Scientist: An arginine on a strand of the bacterial YafQ family toxin, from a type II toxin-antitoxin system, faces this nanobody's CDR3 loop.

The target is: MKKISRTNRFKKDYKLMMKRSKAIELLDKLIIKLFNEEKLEVKYKDHQLMGIYRDSRECHVEPDWLLIYRIENDELILERTGSHSDLFE

The starting binder, numbered sequentially, is: EVQLLESGGGEVQPGGSLRLSCAASGFTSGGTFISWYRQAPGKQREWVSVITYSGTPAYAESVKGRFTISRDNAKNTLYLQMSSLRAEDTAVYYCAKMDMYDVDDDYYWGQGTLVTVKP

The two are predicted to dock like this:
């Protein structure tokens, strides 16, 4: 893809994951795979979201660590990251 | 203030090799992606390679097997070892820094270094 961009909310989410001492290299590795358009392994459970988020996809860095992203005009847009509780409660 | 300074560009024959360096000033930490981009005359800037803080690399298909990215976090320095160079590799090469959590700027760019592969 041409570039990676991030929402302001993603930047805050990323910093929170670092403060929680999450294995941030796992998220970084997944982001690079998405940017390079690599075929994701089944364990990432990559899928399109529904409803108002239908332009976005979700994949799992870990079982309870999500990455929400979308792709527009050959650009990877990172929207949110965190636990299910962080993102949906 | 973050500054990036590329070096190592020059003229080479087809099949030749060059090593580019990017010296970064400022802090380098987890969540920092450092990349090589290039821009040929009259073309859009294109991504070449990226490396994570932990040293995980990725490459554009056009350079896979010919280019190797590396970083020395103690020296805040990024490298691009280029081999089997072709005429289509002629471009200004830029390094770019992106912090995943920085709110001030999406990325920082160097001034670039010219690589010319003569026919």
């Amino acid at each position: 893809m041409k570039k990676i961009s991030r929402t302001n909310r993603f930047k805050k989410d990323y910093k929170l994951m670092m403060k929680r001492s999450k294995a941030i290299e796992l998220l970084d590795k997944l982001i690079i795979k998405l940017f390079n358009e690599e075929k994701l392994e089944v364990k990432y459970k990559d899928h399109q979201l529904m409803g108002i988020y239908r332009d976005s996809r979700e994949c799992h860095v870990e079982p309870d660590w999500l990455l929400i992203y979308r792709i527009e005009n050959d650009e990877l847009i990172l929207e949110r990251t965190g636990s299910h509780s962080d993102l949906f409660e | 203030e973050v500054q990036l300074l590329e070096s190592g560009g020059g003229e080479v024959q087809p099949g030749g090799s060059l090593r580019l360096s990017c010296a970064a000033s400022g802090f380098t930490s987890g969540g920092t992606f450092i990349s090589w981009y290039r821009q040929a005359p009259g073309k859009q800037r294109e991504w070449v390679s990226v490396i994570t803080y932990s040293g995980t690399p990725a490459y554009a298909e056009s350079v896979k097997g010919r280019f190797t990215i590396s970083r020395d976090n103690a020296k805040n320095t990024l490298y691009l070892q280029m081999s089997s160079l072709r005429a289509e590799d002629t471009a200004v090469y830029y390094c770019a820094k992106m912090d995943m959590y920085d709110v001030d700027d999406d990325y920082y760019w160097g001034q670039g270094t010219l690589v010319t592969v003569k026919p």

Colleague: The structures and binding effects here are all predicted rather than measured. A substitution enters the working design only if it improves predicted binding.

Scientist: Binder Y107 in CDR3 grazes target K3. Any binding penalty from Y to N at position 107?

Colleague: None predicted, and no bonus either. Asparagine makes no lasting contact, but there is probably little to lose here.

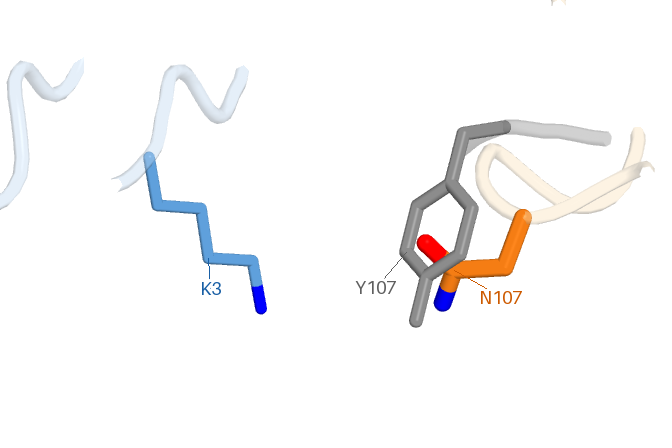
Y to N at position 107 near target K3, with the old side chain gray, the new orange and target residues blue. In every panel, a dashed line is a polar contact in that particular model; the text counts only contacts that most of the models share.

Scientist: In CDR1, F33 rests against target I4, D28, I31 and I32. Is F to V at position 33 neutral for binding?

Colleague: No, it's predicted to be severely detrimental. No reliable pose emerges. Valine is probably too small to cover this largely hydrophobic patch.

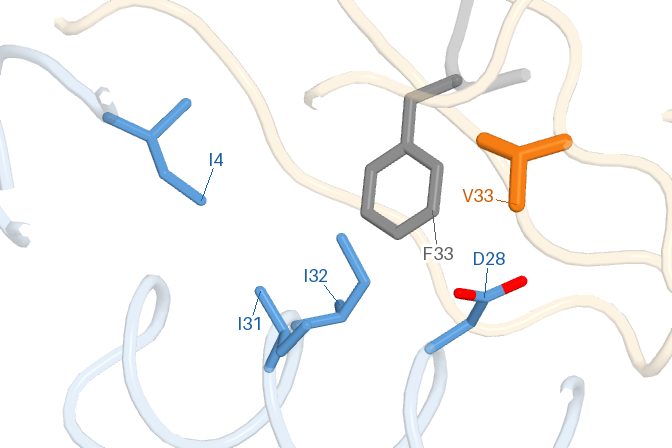
F to V at position 33, with target I4, D28, I31 and I32.

Scientist: CDR3's M100 touches target R6, F10, Y14, I31 and L78. Is M to Q at position 100 an improvement?

Colleague: No, the prediction is a big step backward, with no dependable placement. A polar amide likely suits these mostly oily neighbours poorly.

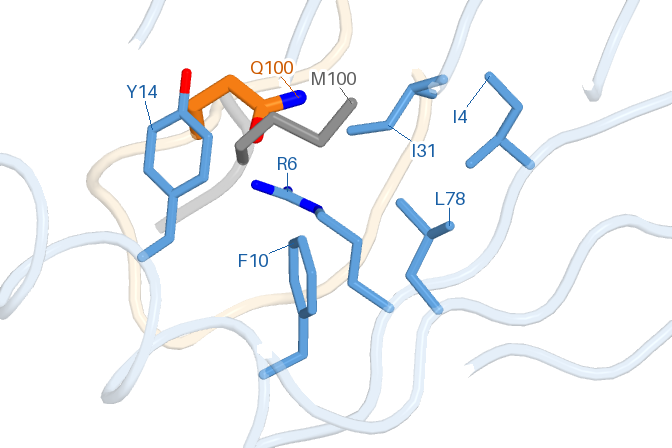
M to Q at position 100, with target F10, Y14, I31 and L78.

Scientist: Nearby, binder M98 lies against target I4 and R6. Is binding better after M to W at position 98, or not?

Colleague: Not. It's computed to be worse. Tryptophan touches target I4 and F35, but binder F33 loses I4, and binder D106 loses its backbone hydrogen bond to R6. The bulky ring may displace its neighbours.

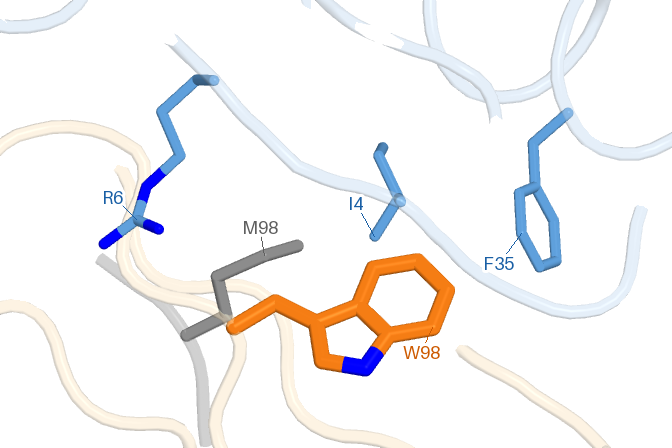
M to W at position 98, with target I4, R6 and F35.

Scientist: In CDR2, T56 just brushes target K29 and I32. Any penalty from T to Y at position 56?

Colleague: None; it's a predicted bonus, and joins the working design. Tyrosine lies against target K29, I32 and K33 and hydrogen-bonds to K33 and E38, so its reach probably helps. Binder D105 also gains salt bridges to target R6 and K11, while binder D106 loses its backbone bond to R6.

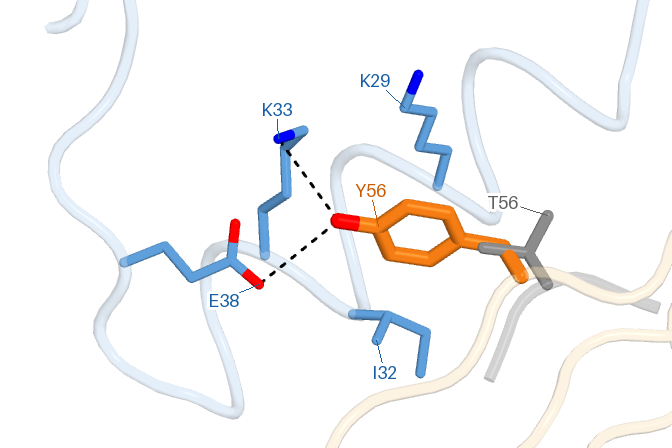
T to Y at position 56, with target K29, I32, K33 and E38.

Scientist: Binder M98 still meets target I4 and R6. Is M to L at position 98 neutral?

Colleague: No, it's modelled as beneficial, and is kept. Leucine touches the same residues, and binder D105 loses its R6 salt bridge, so contacts don't explain the gain. Perhaps a less flexible side chain settles more easily.

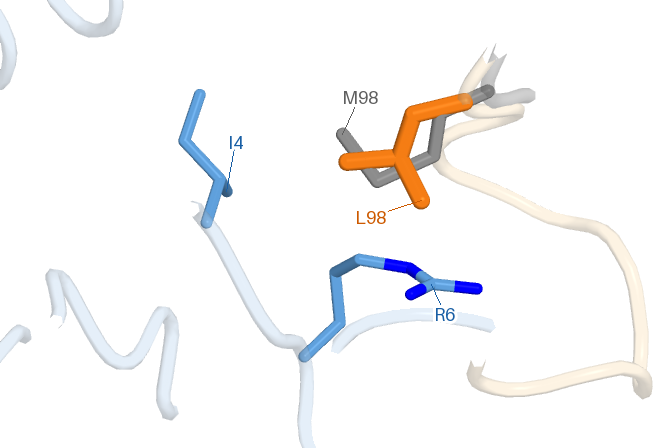
M to L at position 98, with target I4 and R6.

Scientist: CDR3's D102 makes backbone hydrogen bonds to target R6 and K11. Does D to E at position 102 improve on the working design?

Colleague: No, it's predicted to be on par. Only the K11 bond remains, but the charge is preserved and side-chain length seems unimportant.

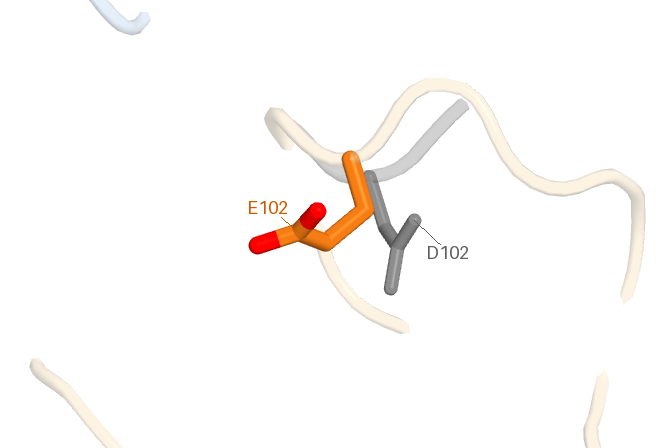
D to E at position 102, with no target residue close enough to draw.

Scientist: Binder Y107 now leans on target K3 and hydrogen-bonds to the backbone of I4. Is binding better after Y to K at position 107, or not?

Colleague: Not. Predicted binding is worse. Lysine holds no steady contact, and hydrogen bonds from binder Y37 to target K2 and binder D105 to target R6 disappear. With tyrosine now engaged, removing it apparently costs more.

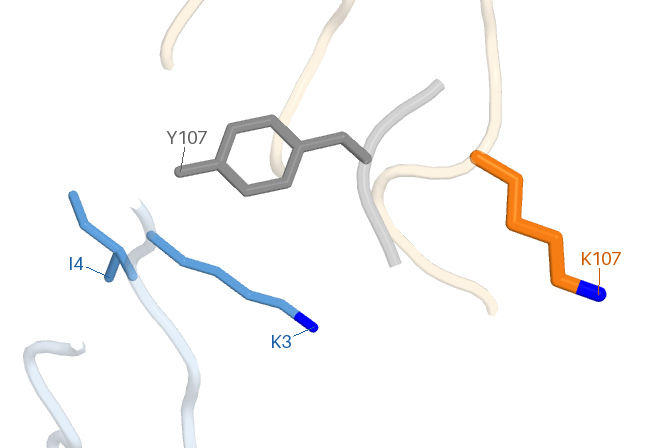
Y to K at position 107, with target K3 and I4.

Scientist: Binder L98 touches target I4 and R6. Any penalty from L to I at position 98?

Colleague: None expected, and no bonus either. Isoleucine retains only the R6 contact, but similar size and hydrophobicity seem sufficient.

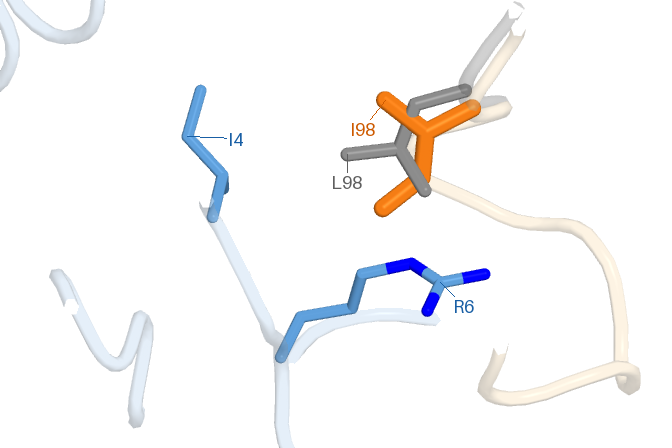
L to I at position 98, with target I4 and R6.

Scientist: Binder D99 hydrogen-bonds through its backbone to target R6. Is D to Y at position 99 neutral?

Colleague: Yes, neutral in the prediction. That bond survives, presumably because it needs no particular side chain, though neighbouring loop residues shed contacts with target F10, K15 and R6.

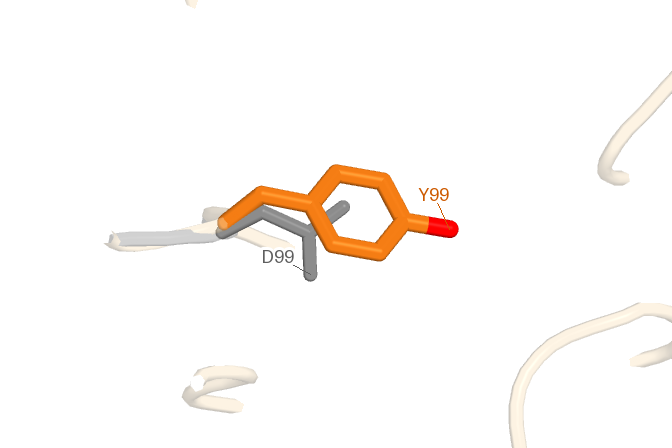
D to Y at position 99, with no target residue close enough to draw.

Scientist: Binder M100 now touches target R6, F10 and Y14, and binder D104's backbone bonds to R6. Are M to L at position 100 and D to G at position 104 together an improvement?

Colleague: Yes, a predicted improvement, and both are kept. Leucine touches only Y14, glycine's backbone bonds to target R6 and K11, and binder L98 loses R6. Leucine may fit better or glycine may relax the loop; this design can't separate them.

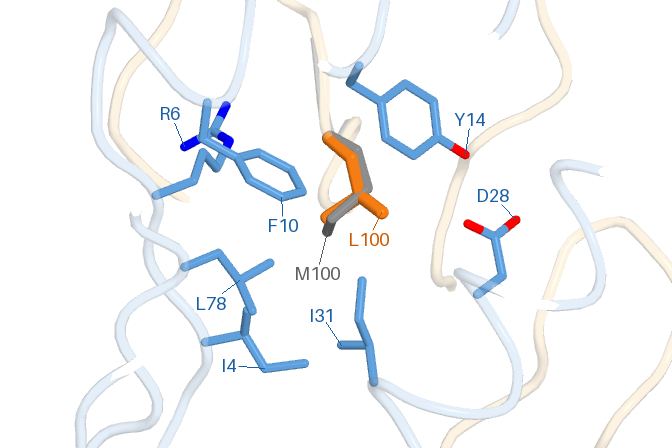
M to L at position 100, with target residues including R6, F10 and Y14.

Scientist: CDR3's V103 has a backbone hydrogen bond to target K11. Is binding better after V to D at position 103, or not?

Colleague: Not better; computed binding is about unchanged. Aspartate only skims K11, so the added charge apparently finds no firm partner.

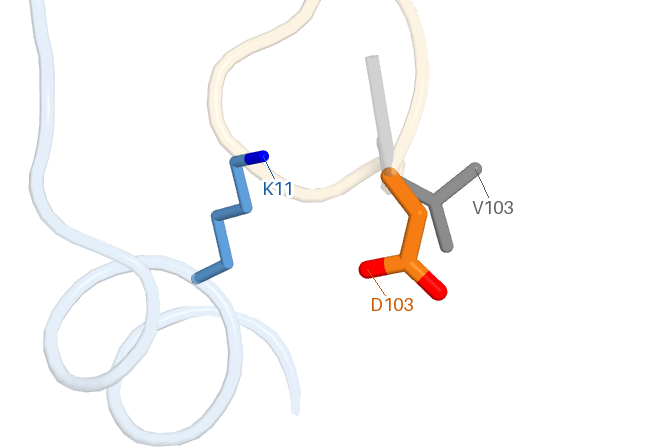
V to D at position 103, with target K11.

Scientist: Binder F33 covers target I4, D28, I31 and I32, while CDR3's Y101 covers target Y14, K15 and M18. Any penalty from F to N at position 33 with Y to E at position 101?

Colleague: Yes, a heavy predicted penalty, and no trustworthy pose. Losing aromatic packing is the likely cause. The earlier valine makes position 33 a suspect, but neither substitution is isolated.

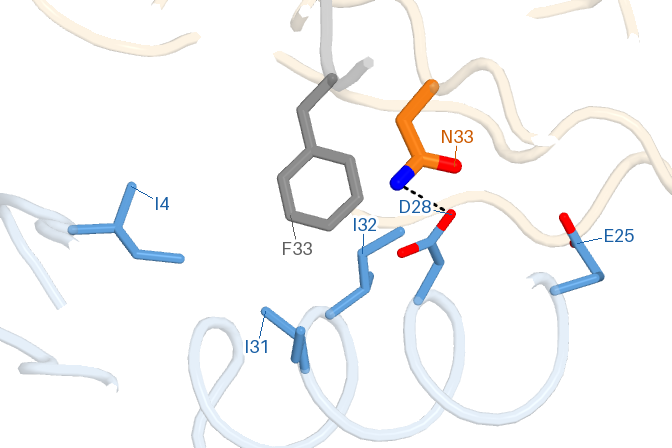
F to N at position 33, with target I4, E25, D28, I31 and I32.

Scientist: Binder Y107 still holds target K3 and the I4 backbone. Is Y to Q at position 107 neutral?

Colleague: No, it's modelled as detrimental. Glutamine keeps neither contact. Since it is uncharged, the loss with lysine probably also reflects the missing tyrosine.

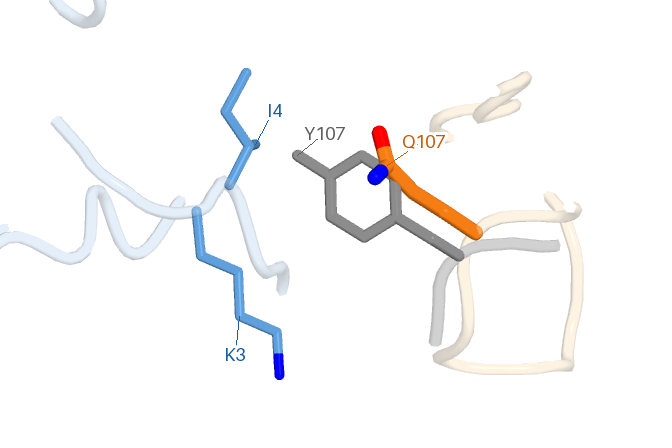
Y to Q at position 107, with target K3 and I4.

Scientist: Binder L98 now rests on target I4 alone. Is L to P at position 98 an improvement?

Colleague: No, it's a large step backward in predicted binding. Proline merely grazes target R6, binder Y101 loses target Y14 and M18, and binder D102 loses its R6 bond. Proline's constrained backbone may distort CDR3.

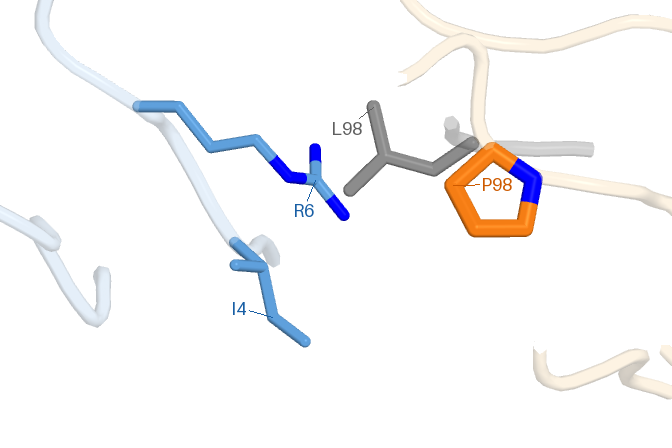
L to P at position 98, with target I4 and R6.

Scientist: Binder G104's backbone bonds to target R6 and K11. Is binding better after G to D at position 104, or not?

Colleague: Not better; it's predicted to be much the same, so glycine stays. Aspartate keeps only the R6 bond. This reversal suggests that leucine at position 100 supplies most of the paired gain, though its contacts don't show why.

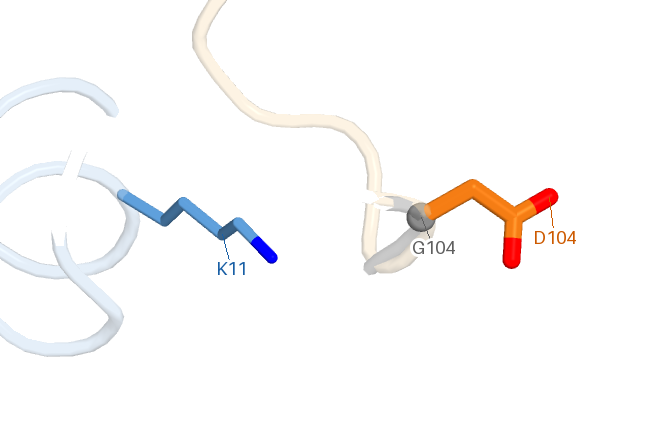
G to D at position 104, with target K11.

Scientist: CDR2's T52 sits against target D28. Any penalty from T to K at position 52?

Colleague: Yes, a large computed penalty, with no convincing pose. Despite the opposite charge nearby, lysine probably lacks room.

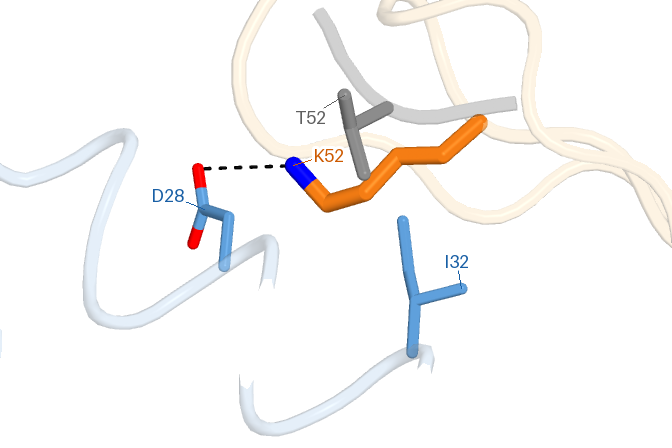
T to K at position 52, with target D28 and I32.

Scientist: CDR2's V50 contacts target I32. Is V to Y at position 50 neutral?

Colleague: No, it's predicted to be highly detrimental. Tyrosine still meets I32, and binder L100 gains a backbone bond to target R6, but binder Y37, T52 and A58 lose target K2, D28 and N36, respectively. The ring may wedge the surfaces apart.

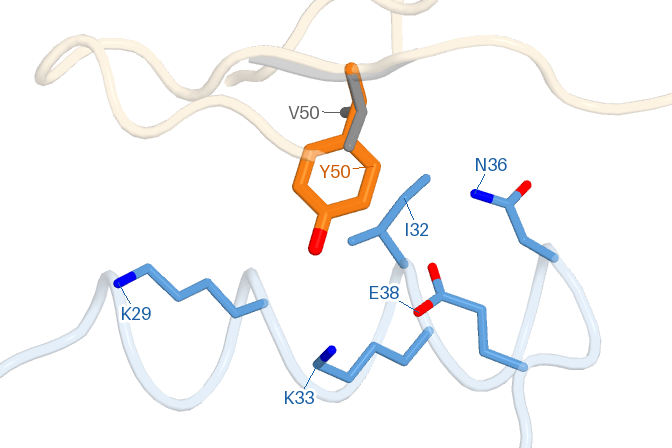
V to Y at position 50, with the old binder laid onto the new pose near target I32 and N36.

Scientist: Binder Y56 lies on target K29 and I32 and hydrogen-bonds to E38. Is Y to K at position 56 an improvement?

Colleague: No, the prediction is a major step backward, leaving the pose uncertain. Lysine gives up the ring and may be repelled by target K29 and K33.

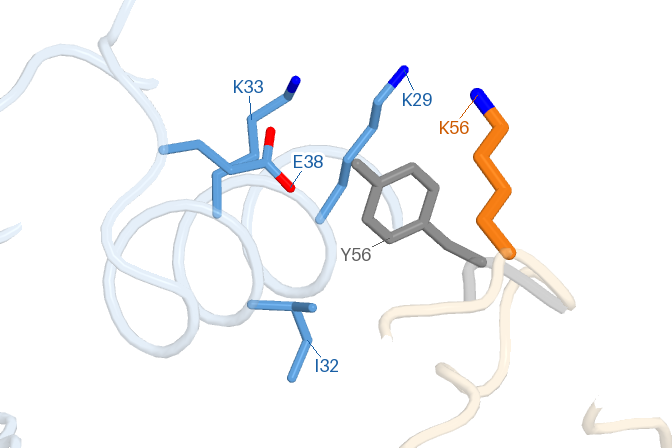
Y to K at position 56, laid onto the earlier design's pose, with target K29, I32, K33 and E38.

Scientist: Which design comes out best overall?

Colleague: The one with T to Y at position 56, M to L at positions 98 and 100, and D to G at position 104. Its predicted binding is far better than the starting binder's, with a confidently modelled interface.

Its sequence is: EVQLLESGGGEVQPGGSLRLSCAASGFTSGGTFISWYRQAPGKQREWVSVITYSGYPAYAESVKGRFTISRDNAKNTLYLQMSSLRAEDTAVYYCAKLDLYDVGDDYYWGQGTLVTVKP

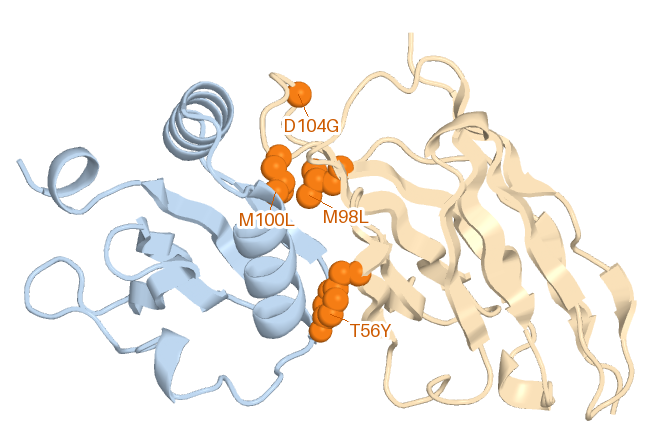
The final complex, with the target pale blue, the binder pale orange and substituted side chains as orange spheres.

Scientist: So what does this target want from a binder?

Colleague: Around target I32, the predictions favor binder phenylalanine at 33, tyrosine at 56 reaching to target E38, and small residues at 50 and 52. Framework W47 also covers target F35 and N36, though no substitution tests it.

In CDR3, they favor leucine or isoleucine at 98, leucine at 100 against target Y14, and tyrosine at 107 once it engages target K3 and I4. Binder Y101 packs on a target helix but is never changed alone. Positions 99 and 102 to 104 meet target R6 or K11 through the backbone and tolerate the substitutions tried.

The predictions argue against shrinking 33, bulk at 50 or 98, proline at 98, a polar amide at 100, and lysine at 52, 56 or 107.